User: Here are the two sequences I'm starting from.
Target, PPC domain-containing protein from a Marinimicrobia bacterium: MKPKQIESLISIGKMNYKINGTTVLLSLEPNELINKTIQSIFVKEKLNFGWISGLGAVKNIELGYYDLESKTYIKKIFKDDYELLSFSGNVTFVKGDYFIHSHVVISDRKFNCFGGHLFDATISAAGEFKITLKNTKIMRKFSNEIGLNLWCDIK
Starting binder, a 92-residue minibinder: SEEDEEPLDYGEAYMNLQRFRNYVKNYGDELDLEDWQKILKGAEKILRNFRAGIKEKGKITPEDRRLIREIKELIEYLKRQVREAKEKEAAS

A model of the two together, with the target as the first chain:
Amino acid sequence: MKPKQIESLISIGKMNYKINGTTVLLSLEPNELINKTIQSIFVKEKLNFGWISGLGAVKNIELGYYDLESKTYIKKIFKDDYELLSFSGNVTFVKGDYFIHSHVVISDRKFNCFGGHLFDATISAAGEFKITLKNTKIMRKFSNEIGLNLWCDIK
Amino acid sequence: SEEDEEPLDYGEAYMNLQRFRNYVKNYGDELDLEDWQKILKGAEKILRNFRAGIKEKGKITPEDRRLIREIKELIEYLKRQVREAKEKEAAS
Repeated sequence: MKPKQIESLISIGKMNYKINGTTVLLSLEPNELINKTIQSIFVKEKLNFGWISGLGAVKNIELGYYDLESKTYIKKIFKDDYELLSFSGNVTFVKGDYFIHSHVVISDRKFNCFGGHLFDATISAAGEFKITLKNTKIMRKFSNEIGLNLWCDIK
Repeated sequence: SEEDEEPLDYGEAYMNLQRFRNYVKNYGDELDLEDWQKILKGAEKILRNFRAGIKEKGKITPEDRRLIREIKELIEYLKRQVREAKEKEAAS
């Protein structure tokens, strides 16, 4: 039976990260959401662009595969505990809002691997992330041809 | 300042709101009355501490007002869950 982790939840706290120059080191605790927490850091620190890598232990992972023909995501929720083997993502802007774009690889207890576009995931034990910052804004614009918000005008 | 009060800025309040929403989504069916009461008290603390943070910075933004509304919506939902849990215990 998994612990409810309620005492960790109700201990209202601050985000656990450190910025040194152009590097952010982020430590996520149980029940924190990866993408939403990264977004909160960018809002708080008024950051522009970041490239993200990370690893940890996750649960309730929503993955997608973008079907170019239908221009929709095939989605799947992985509810059990998984290893987060690889997280690769970046933070950009869509119409003035931060947008977290990330792909992951997760593995189950039998070491089968699954991967895809990440909508978000819950940290089950720990998550450790590095964000490499750059003081430039990269915007995304919707592409009617592709059906996604794509990087535009990299200068 | 009061012992329970630790001001939260917008990003911190937003993150705690999402943690509470995510927890309830994941564990809601497993919670008893005591659990719901603890969560409600925690959500009320988020609101108090966020308001303290707004007072400390000296201005309120439209985004702050939206976040207050979202936290209040969570609190009202949690109050309903506490009521339902009390009724369930009284019926058993």
Where on the target does the binder sit?

Reply: Mostly on the target's N-terminal helix and the loop after it, an oily strip of Ile6, Leu9, Ile10 and Ile12. Around that strip lie target lysines 4, 14, 36 and 44, with Asn60 and Ile77 on nearby strands. The binder covers this with two helices. In helix 1, binder Phe20 and Tyr23 meet the oily strip, and Glu12 pairs with lysines. In helix 2, binder Lys38, Ile39, Lys45 and Ile46 add contacts. Structures and binding outcomes alike are computer predictions here, not measurements.

User: Start with K45E, in the binder's helix 2. Does this design weaken or strengthen the association with the target?

Reply: It is predicted to weaken it, so the starting binder stays the current lead. Binder Lys45 lies against the target's Ile12, and Glu45 still does. The swap reverses a charge but keeps that contact. Binder Glu6 and Pro7 lose their contacts with target Lys14, though nothing shows why a change at 45 would cause that. The contacts leave the result largely unexplained.

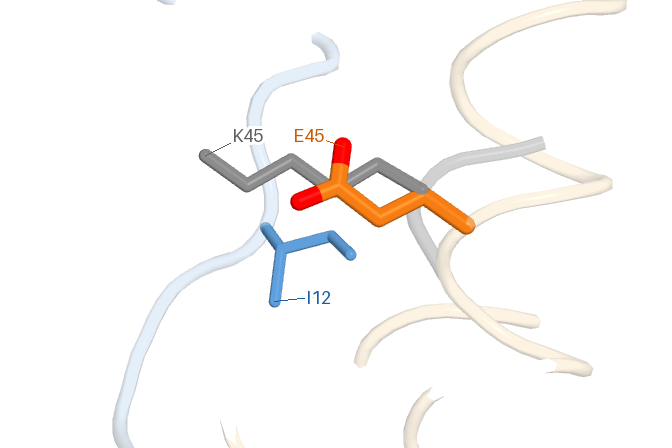
Close-up of K45E beside the target's Ile12, with the old side chain gray, the new one orange and the target blue. In every panel, a dashed line is a polar contact in that particular model; some don't hold up in repeat predictions, and the text doesn't count them.

User: Next, D9N in the loop before helix 1, together with Q18F in helix 1. If the current lead acquires both, which direction would binding move?

Reply: Downward, most likely, by the prediction; neither swap is kept. Binder Asp9 forms a salt bridge with target Lys44, and binder Gln18 rests on target Lys36. The new side chains are not placed reliably, so their contacts can't be read. Asparagine has no charge to offer Lys44, which may contribute, but the two swaps aren't separated.

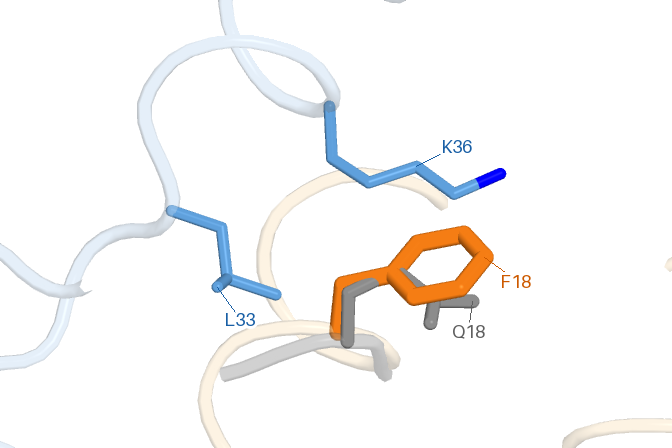
Close-up of Q18F near the target's Leu33 and Lys36.

User: Now three swaps in helix 1: M15V, Q18E and R19K. Is this design an upgrade or a downgrade for binding?

Reply: An upgrade, as predicted, and all three carry forward. Binder Val15 keeps the contact Met15 had with the target's own Met15. Binder Glu18 gains a salt bridge with target Lys36, where Gln18 only touched it. Binder Lys19 gives up Arg19's hydrogen bonds to the backbone of target Ser8 and Leu9, but still lies against Leu9 and Glu32 and adds Asn31. The new charge pairing at 18 is a plausible help, though no single swap can take the credit.

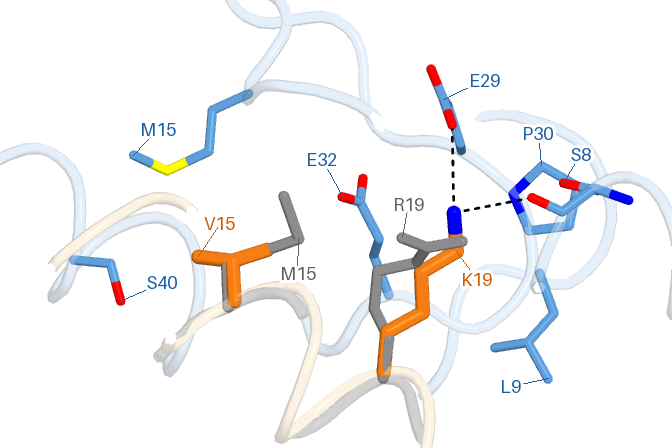
Close-up of R19K and M15V, with target residues including Leu9, Met15 and Glu32.

User: Two more in helix 1: V15L and F20M. Will they let the binder engage the target more strongly?

Reply: No, far less strongly, according to the prediction, so Val15 and Phe20 stay. Binder Phe20 sits among target Leu9, Ile10 and Ile12, while binder Val15 touches target Met15. Neither replacement is placed with confidence. Methionine is oily too but lacks the aromatic ring, which may matter at 20; the pairing leaves that unproven.

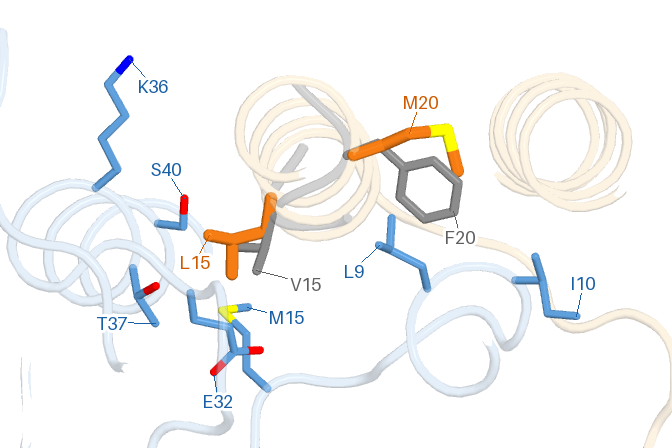
Close-up of V15L and F20M, with target residues including Leu9, Ile10, Ile12 and Met15.

User: In helix 2, take K38L. Can this design out-bind the current lead?

Reply: No, it is predicted to fall short, and Lys38 stays. Binder Lys38 touches target Ile6 and Ile10 and forms a salt bridge with target Glu7. Leu38 keeps only the Ile10 contact. Binder Tyr23 also loses its hydrogen bond to the backbone of target Lys4. An uncharged leucine can't pair with Glu7, a likely part of the cost.

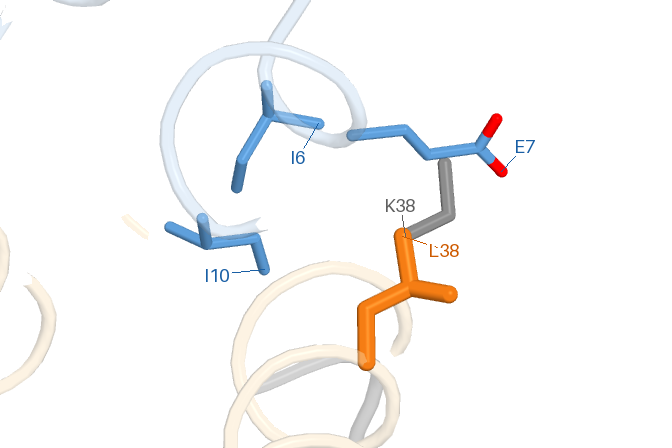
Close-up of K38L by the target's Ile6, Glu7 and Ile10.

User: Back to helix 1 for G11A with E12Q. Does the pair weaken or strengthen the association?

Reply: The model expects it to weaken the association greatly, so both swaps are dropped. Binder Ala11 gains contact with target Ser40 and Lys44, where Gly11 made almost none. Binder Gln12 still touches target Lys14 but loses Glu12's salt bridge with Lys44. Losing a negative charge among lysines probably hurts, though the added bulk at 11 could share the blame.

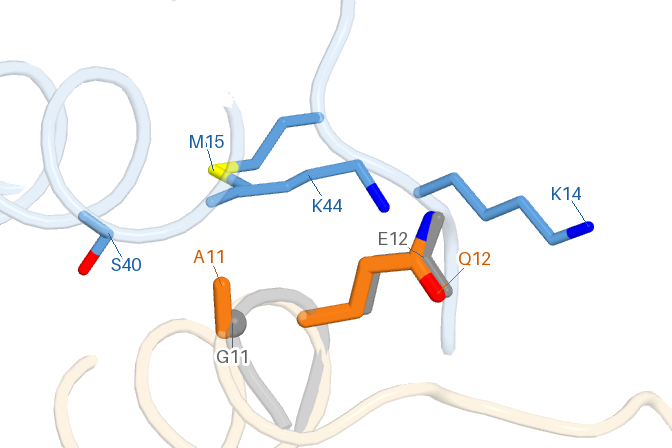
Close-up of E12Q and G11A near the target's Lys14, Met15, Ser40 and Lys44.

User: Further along helix 1 is N26F. If the current lead acquires it, which way would binding move?

Reply: Upward, most likely, and by a large predicted margin; Phe26 carries forward. Binder Asn26 has only slight contact with target Asn60 and Thr122. Phe26 lies against target Asn60, Ile77 and Lys79. This swap stands alone, so the gain belongs to it, and the likely reason is a broad aromatic side chain covering surface that asparagine left mostly unused.

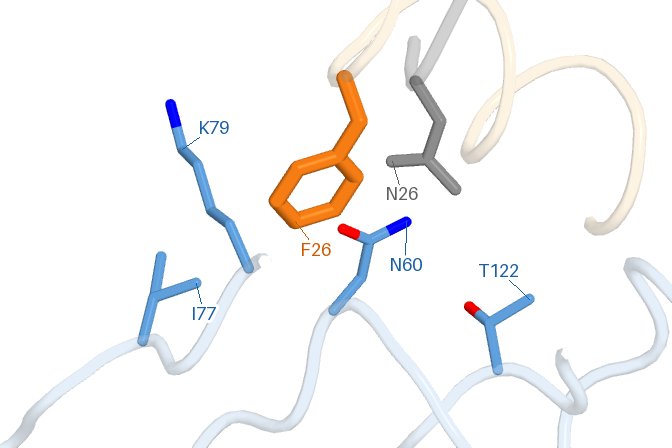
Close-up of N26F with the target's Asn60, Ile77, Lys79 and Thr122.

User: With Phe26 in place, try K38L again. An upgrade or a downgrade?

Reply: Neither; the prediction calls it a sideways move, and Lys38 stays. Binder Leu38 again gives up the salt bridge with target Glu7, but this time it touches both Ile6 and Ile10, where Lys38 touches only Ile6. Oily contact may be offsetting the lost charge pair in this context.

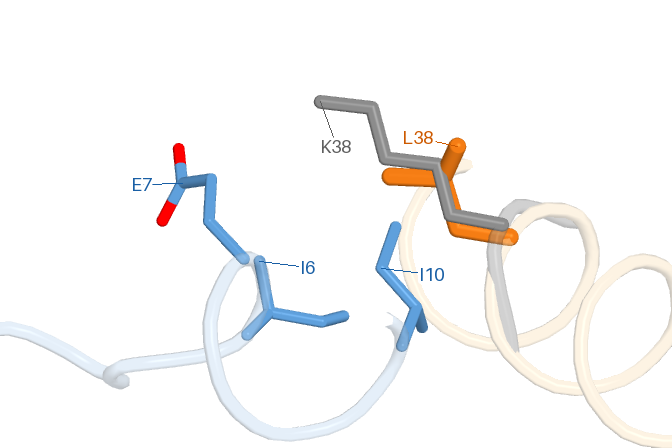
Close-up of K38L, now alongside Phe26, by the target's Ile6, Glu7 and Ile10.

User: Next, Y23Q in helix 1 with D35W in helix 2. Will this design engage the target more strongly?

Reply: No, far less strongly, by prediction, so neither is kept. Binder Tyr23 touches target Lys4, Ile6, Leu9 and Asn31 and hydrogen-bonds to Lys4's backbone; Gln23 keeps only Leu9. Binder Trp35 gains oily contacts with target Met1, Ile6, Leu9 and Ile10 but loses Asp35's salt bridge with Lys4. Losing the tyrosine's aromatic ring is a plausible cause, but the swaps aren't separated.

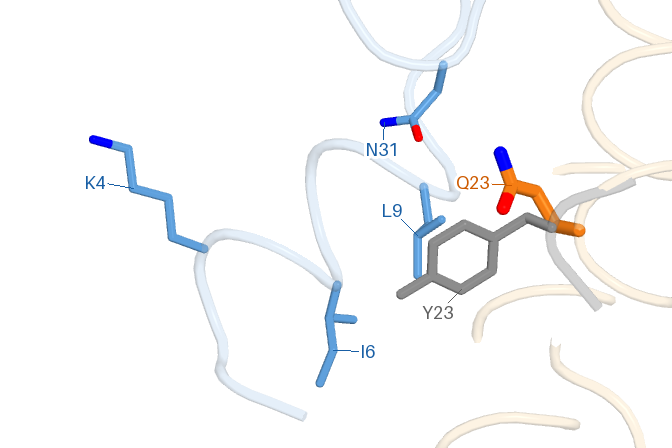
Close-up of Y23Q near the target's Lys4, Ile6, Leu9 and Asn31.

User: Three in helix 1: E12K, Y23E and F26L. Can this one out-bind the current lead?

Reply: No, it falls far short in the prediction, and all three are dropped. Binder Glu12 pairs with target Lys14 and Lys44, Tyr23 covers Leu9 and its neighbours, and Phe26 covers Asn60 and Ile77. None of the replacements is placed reliably. Lysine at 12 would set like charges against each other, one likely problem among three changes.

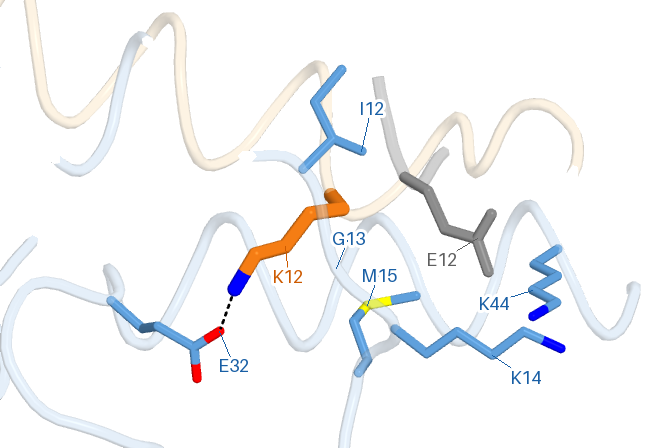
Close-up of E12K with target residues including Lys14, Met15 and Lys44.

User: E18M, alone in helix 1. Does it weaken or strengthen the association?

Reply: It is predicted to do neither, and Glu18 stays. In the current lead, binder Glu18 touches target Lys36 without a steady salt bridge, and Met18 touches the same lysine. With no charge pair to lose, the swap plausibly costs little.

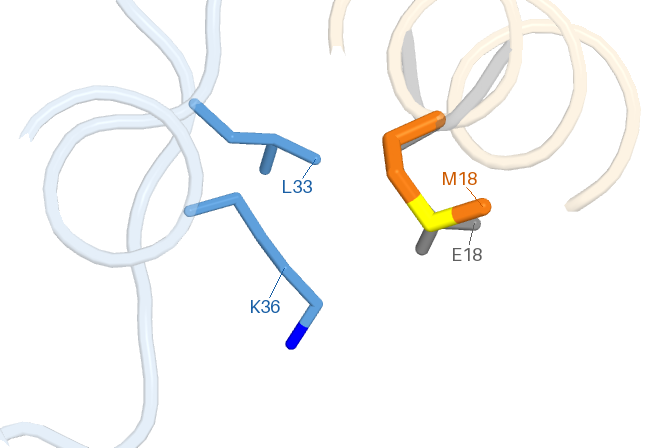
Close-up of E18M by the target's Leu33 and Lys36.

User: Now E12D with Y14F, both in helix 1. Which direction would binding move?

Reply: Upward, most likely, in the prediction, and both carry forward. Binder Asp12 keeps the salt bridge with target Lys44, gives up the one with Lys14 while still touching it, and gains a hydrogen bond to the backbone of target Met15. Binder Phe14 rests on target Lys36 just as Tyr14 did. The new hydrogen bond may help, but the swaps were not tested apart.

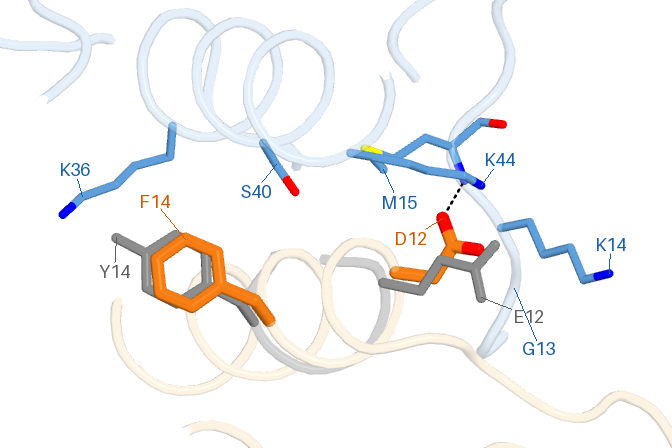
Close-up of E12D and Y14F, with target residues including Lys14, Met15, Lys36 and Lys44.

User: Try R21K in helix 1 with K38L and N49M in helix 2. An upgrade or a downgrade?

Reply: Neither; predicted binding is about level, and none is kept. Binder residue 21 has no steady target contact before or after. Leu38 trades the salt bridge with target Glu7 for contact with Ile10, while Met49 settles on target Ile12, which Asn49 hardly reached. The extra oily contact brings no visible gain, perhaps because the lost charge pair offsets it.

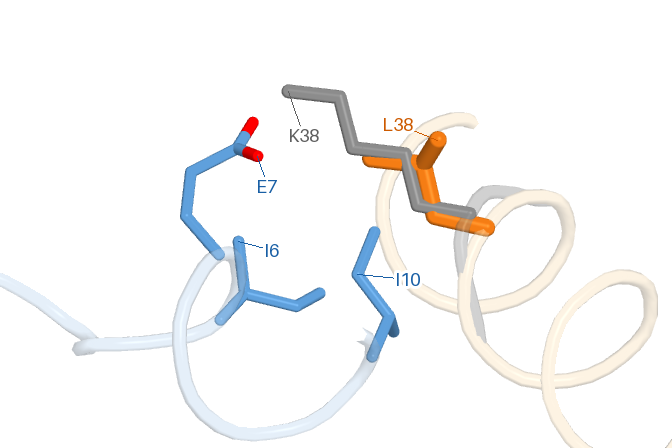
Close-up of K38L, made with R21K and N49M, by the target's Ile6, Glu7 and Ile10.

User: In helix 1, take D12Q, F20K and Y23E. Will these let the binder engage the target more strongly?

Reply: No, far less strongly, the model predicts, and all three are dropped. Binder Asp12 pairs with target Lys44, Phe20 sits among Leu9, Ile10 and Ile12, and Tyr23 covers Lys4, Leu9 and Asn31. No replacement has a dependable position. Charged side chains at 20 and 23 suit an oily surface poorly, a likely reason, though the shares can't be divided.

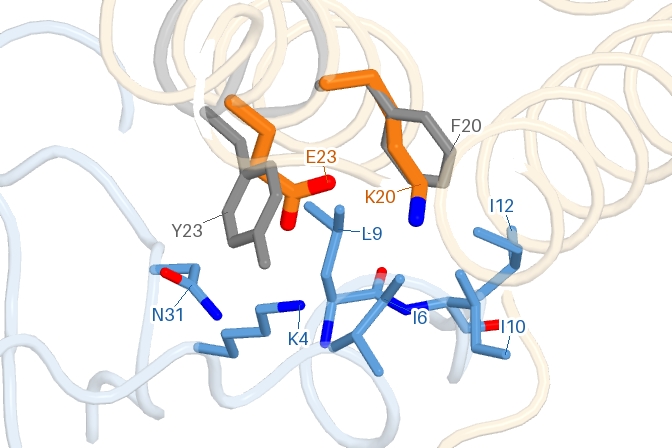
Close-up of Y23E and F20K laid onto the earlier design's pose, with target residues including Lys4, Leu9, Ile10 and Ile12.

User: What about Y10R in helix 1 with K38L in helix 2? Can this design out-bind the current lead?

Reply: No, it is predicted to tie, and neither swap is kept. Binder residue 10 makes no steady target contact as tyrosine or arginine. Leu38 again swaps the Glu7 salt bridge for contact with target Ile10, an exchange that may roughly balance.

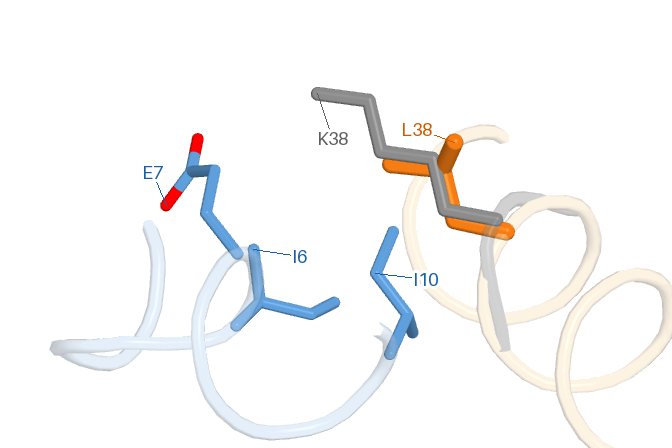
Close-up of K38L, made with Y10R, by the target's Ile6, Glu7 and Ile10.

User: And F14W, F26W and E30R, all in helix 1. Does this weaken or strengthen the association?

Reply: Neither, by the prediction, and the current lead stands. Binder Trp14 adds target Ser40 to the Lys36 contact, and Trp26 adds Lys79 to Asn60 and Ile77. Residue 30 hardly meets target Lys4 either way. Binder Tyr27 loses its hydrogen bond to target Lys59. Phenylalanine may already cover enough at 14 and 26 that a larger ring adds little.

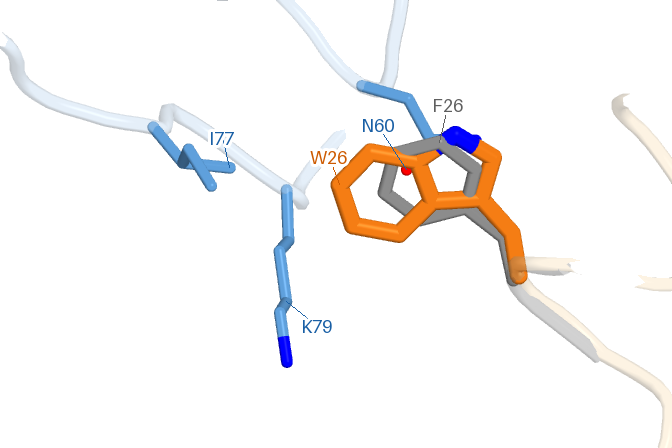
Close-up of F26W against the target's Asn60, Ile77 and Lys79.

User: So which design comes out ahead overall?

Reply: The one carrying E12D, Y14F, M15V, Q18E, R19K and N26F, predicted to bind far better than the starting binder.
Best design: SEEDEEPLDYGDAFVNLEKFRNYVKFYGDELDLEDWQKILKGAEKILRNFRAGIKEKGKITPEDRRLIREIKELIEYLKRQVREAKEKEAAS

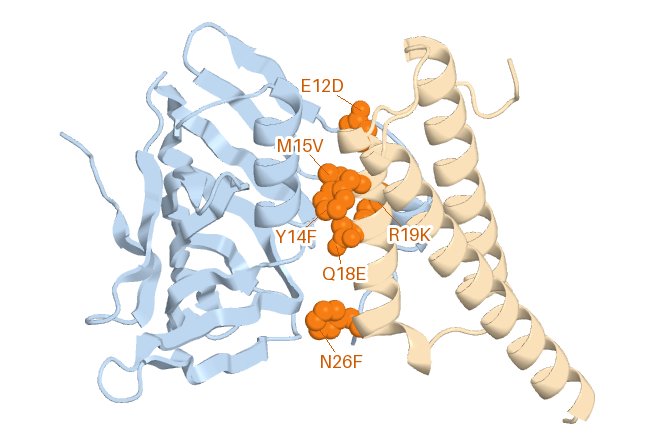
The whole complex, target pale blue and binder pale orange, with the side chains that differ from the start as orange spheres.

User: What does this target want from a binder, then?

Reply: The predictions favor an aromatic side chain at binder 26, against target Asn60 and Ile77. Phenylalanine there is the clearest single gain, and tryptophan, tried with other swaps, holds level. They also favor keeping Phe20 and Tyr23 over the target's oily Leu9 region. Every design that changes either is predicted to do far worse, though always with another swap alongside.

Near target Lys14 and Lys44, keep acidic side chains at binder 9 and 12. Aspartate and glutamate both serve at 12, while designs with glutamine or lysine there fall far behind, again in combinations. Binder 18 is more tolerant: glutamate and methionine come out level against Lys36.

In helix 2, leave Lys45 alone, since glutamate there is predicted to be worse, for reasons the contacts don't settle. At 38, lysine is the safer choice: leucine costs binding before Phe26 is present and roughly ties afterwards. Avoid putting charge on the oily strip or positive charge beside the lysines, and don't expect much from positions that never reach the target, such as 10 and 21.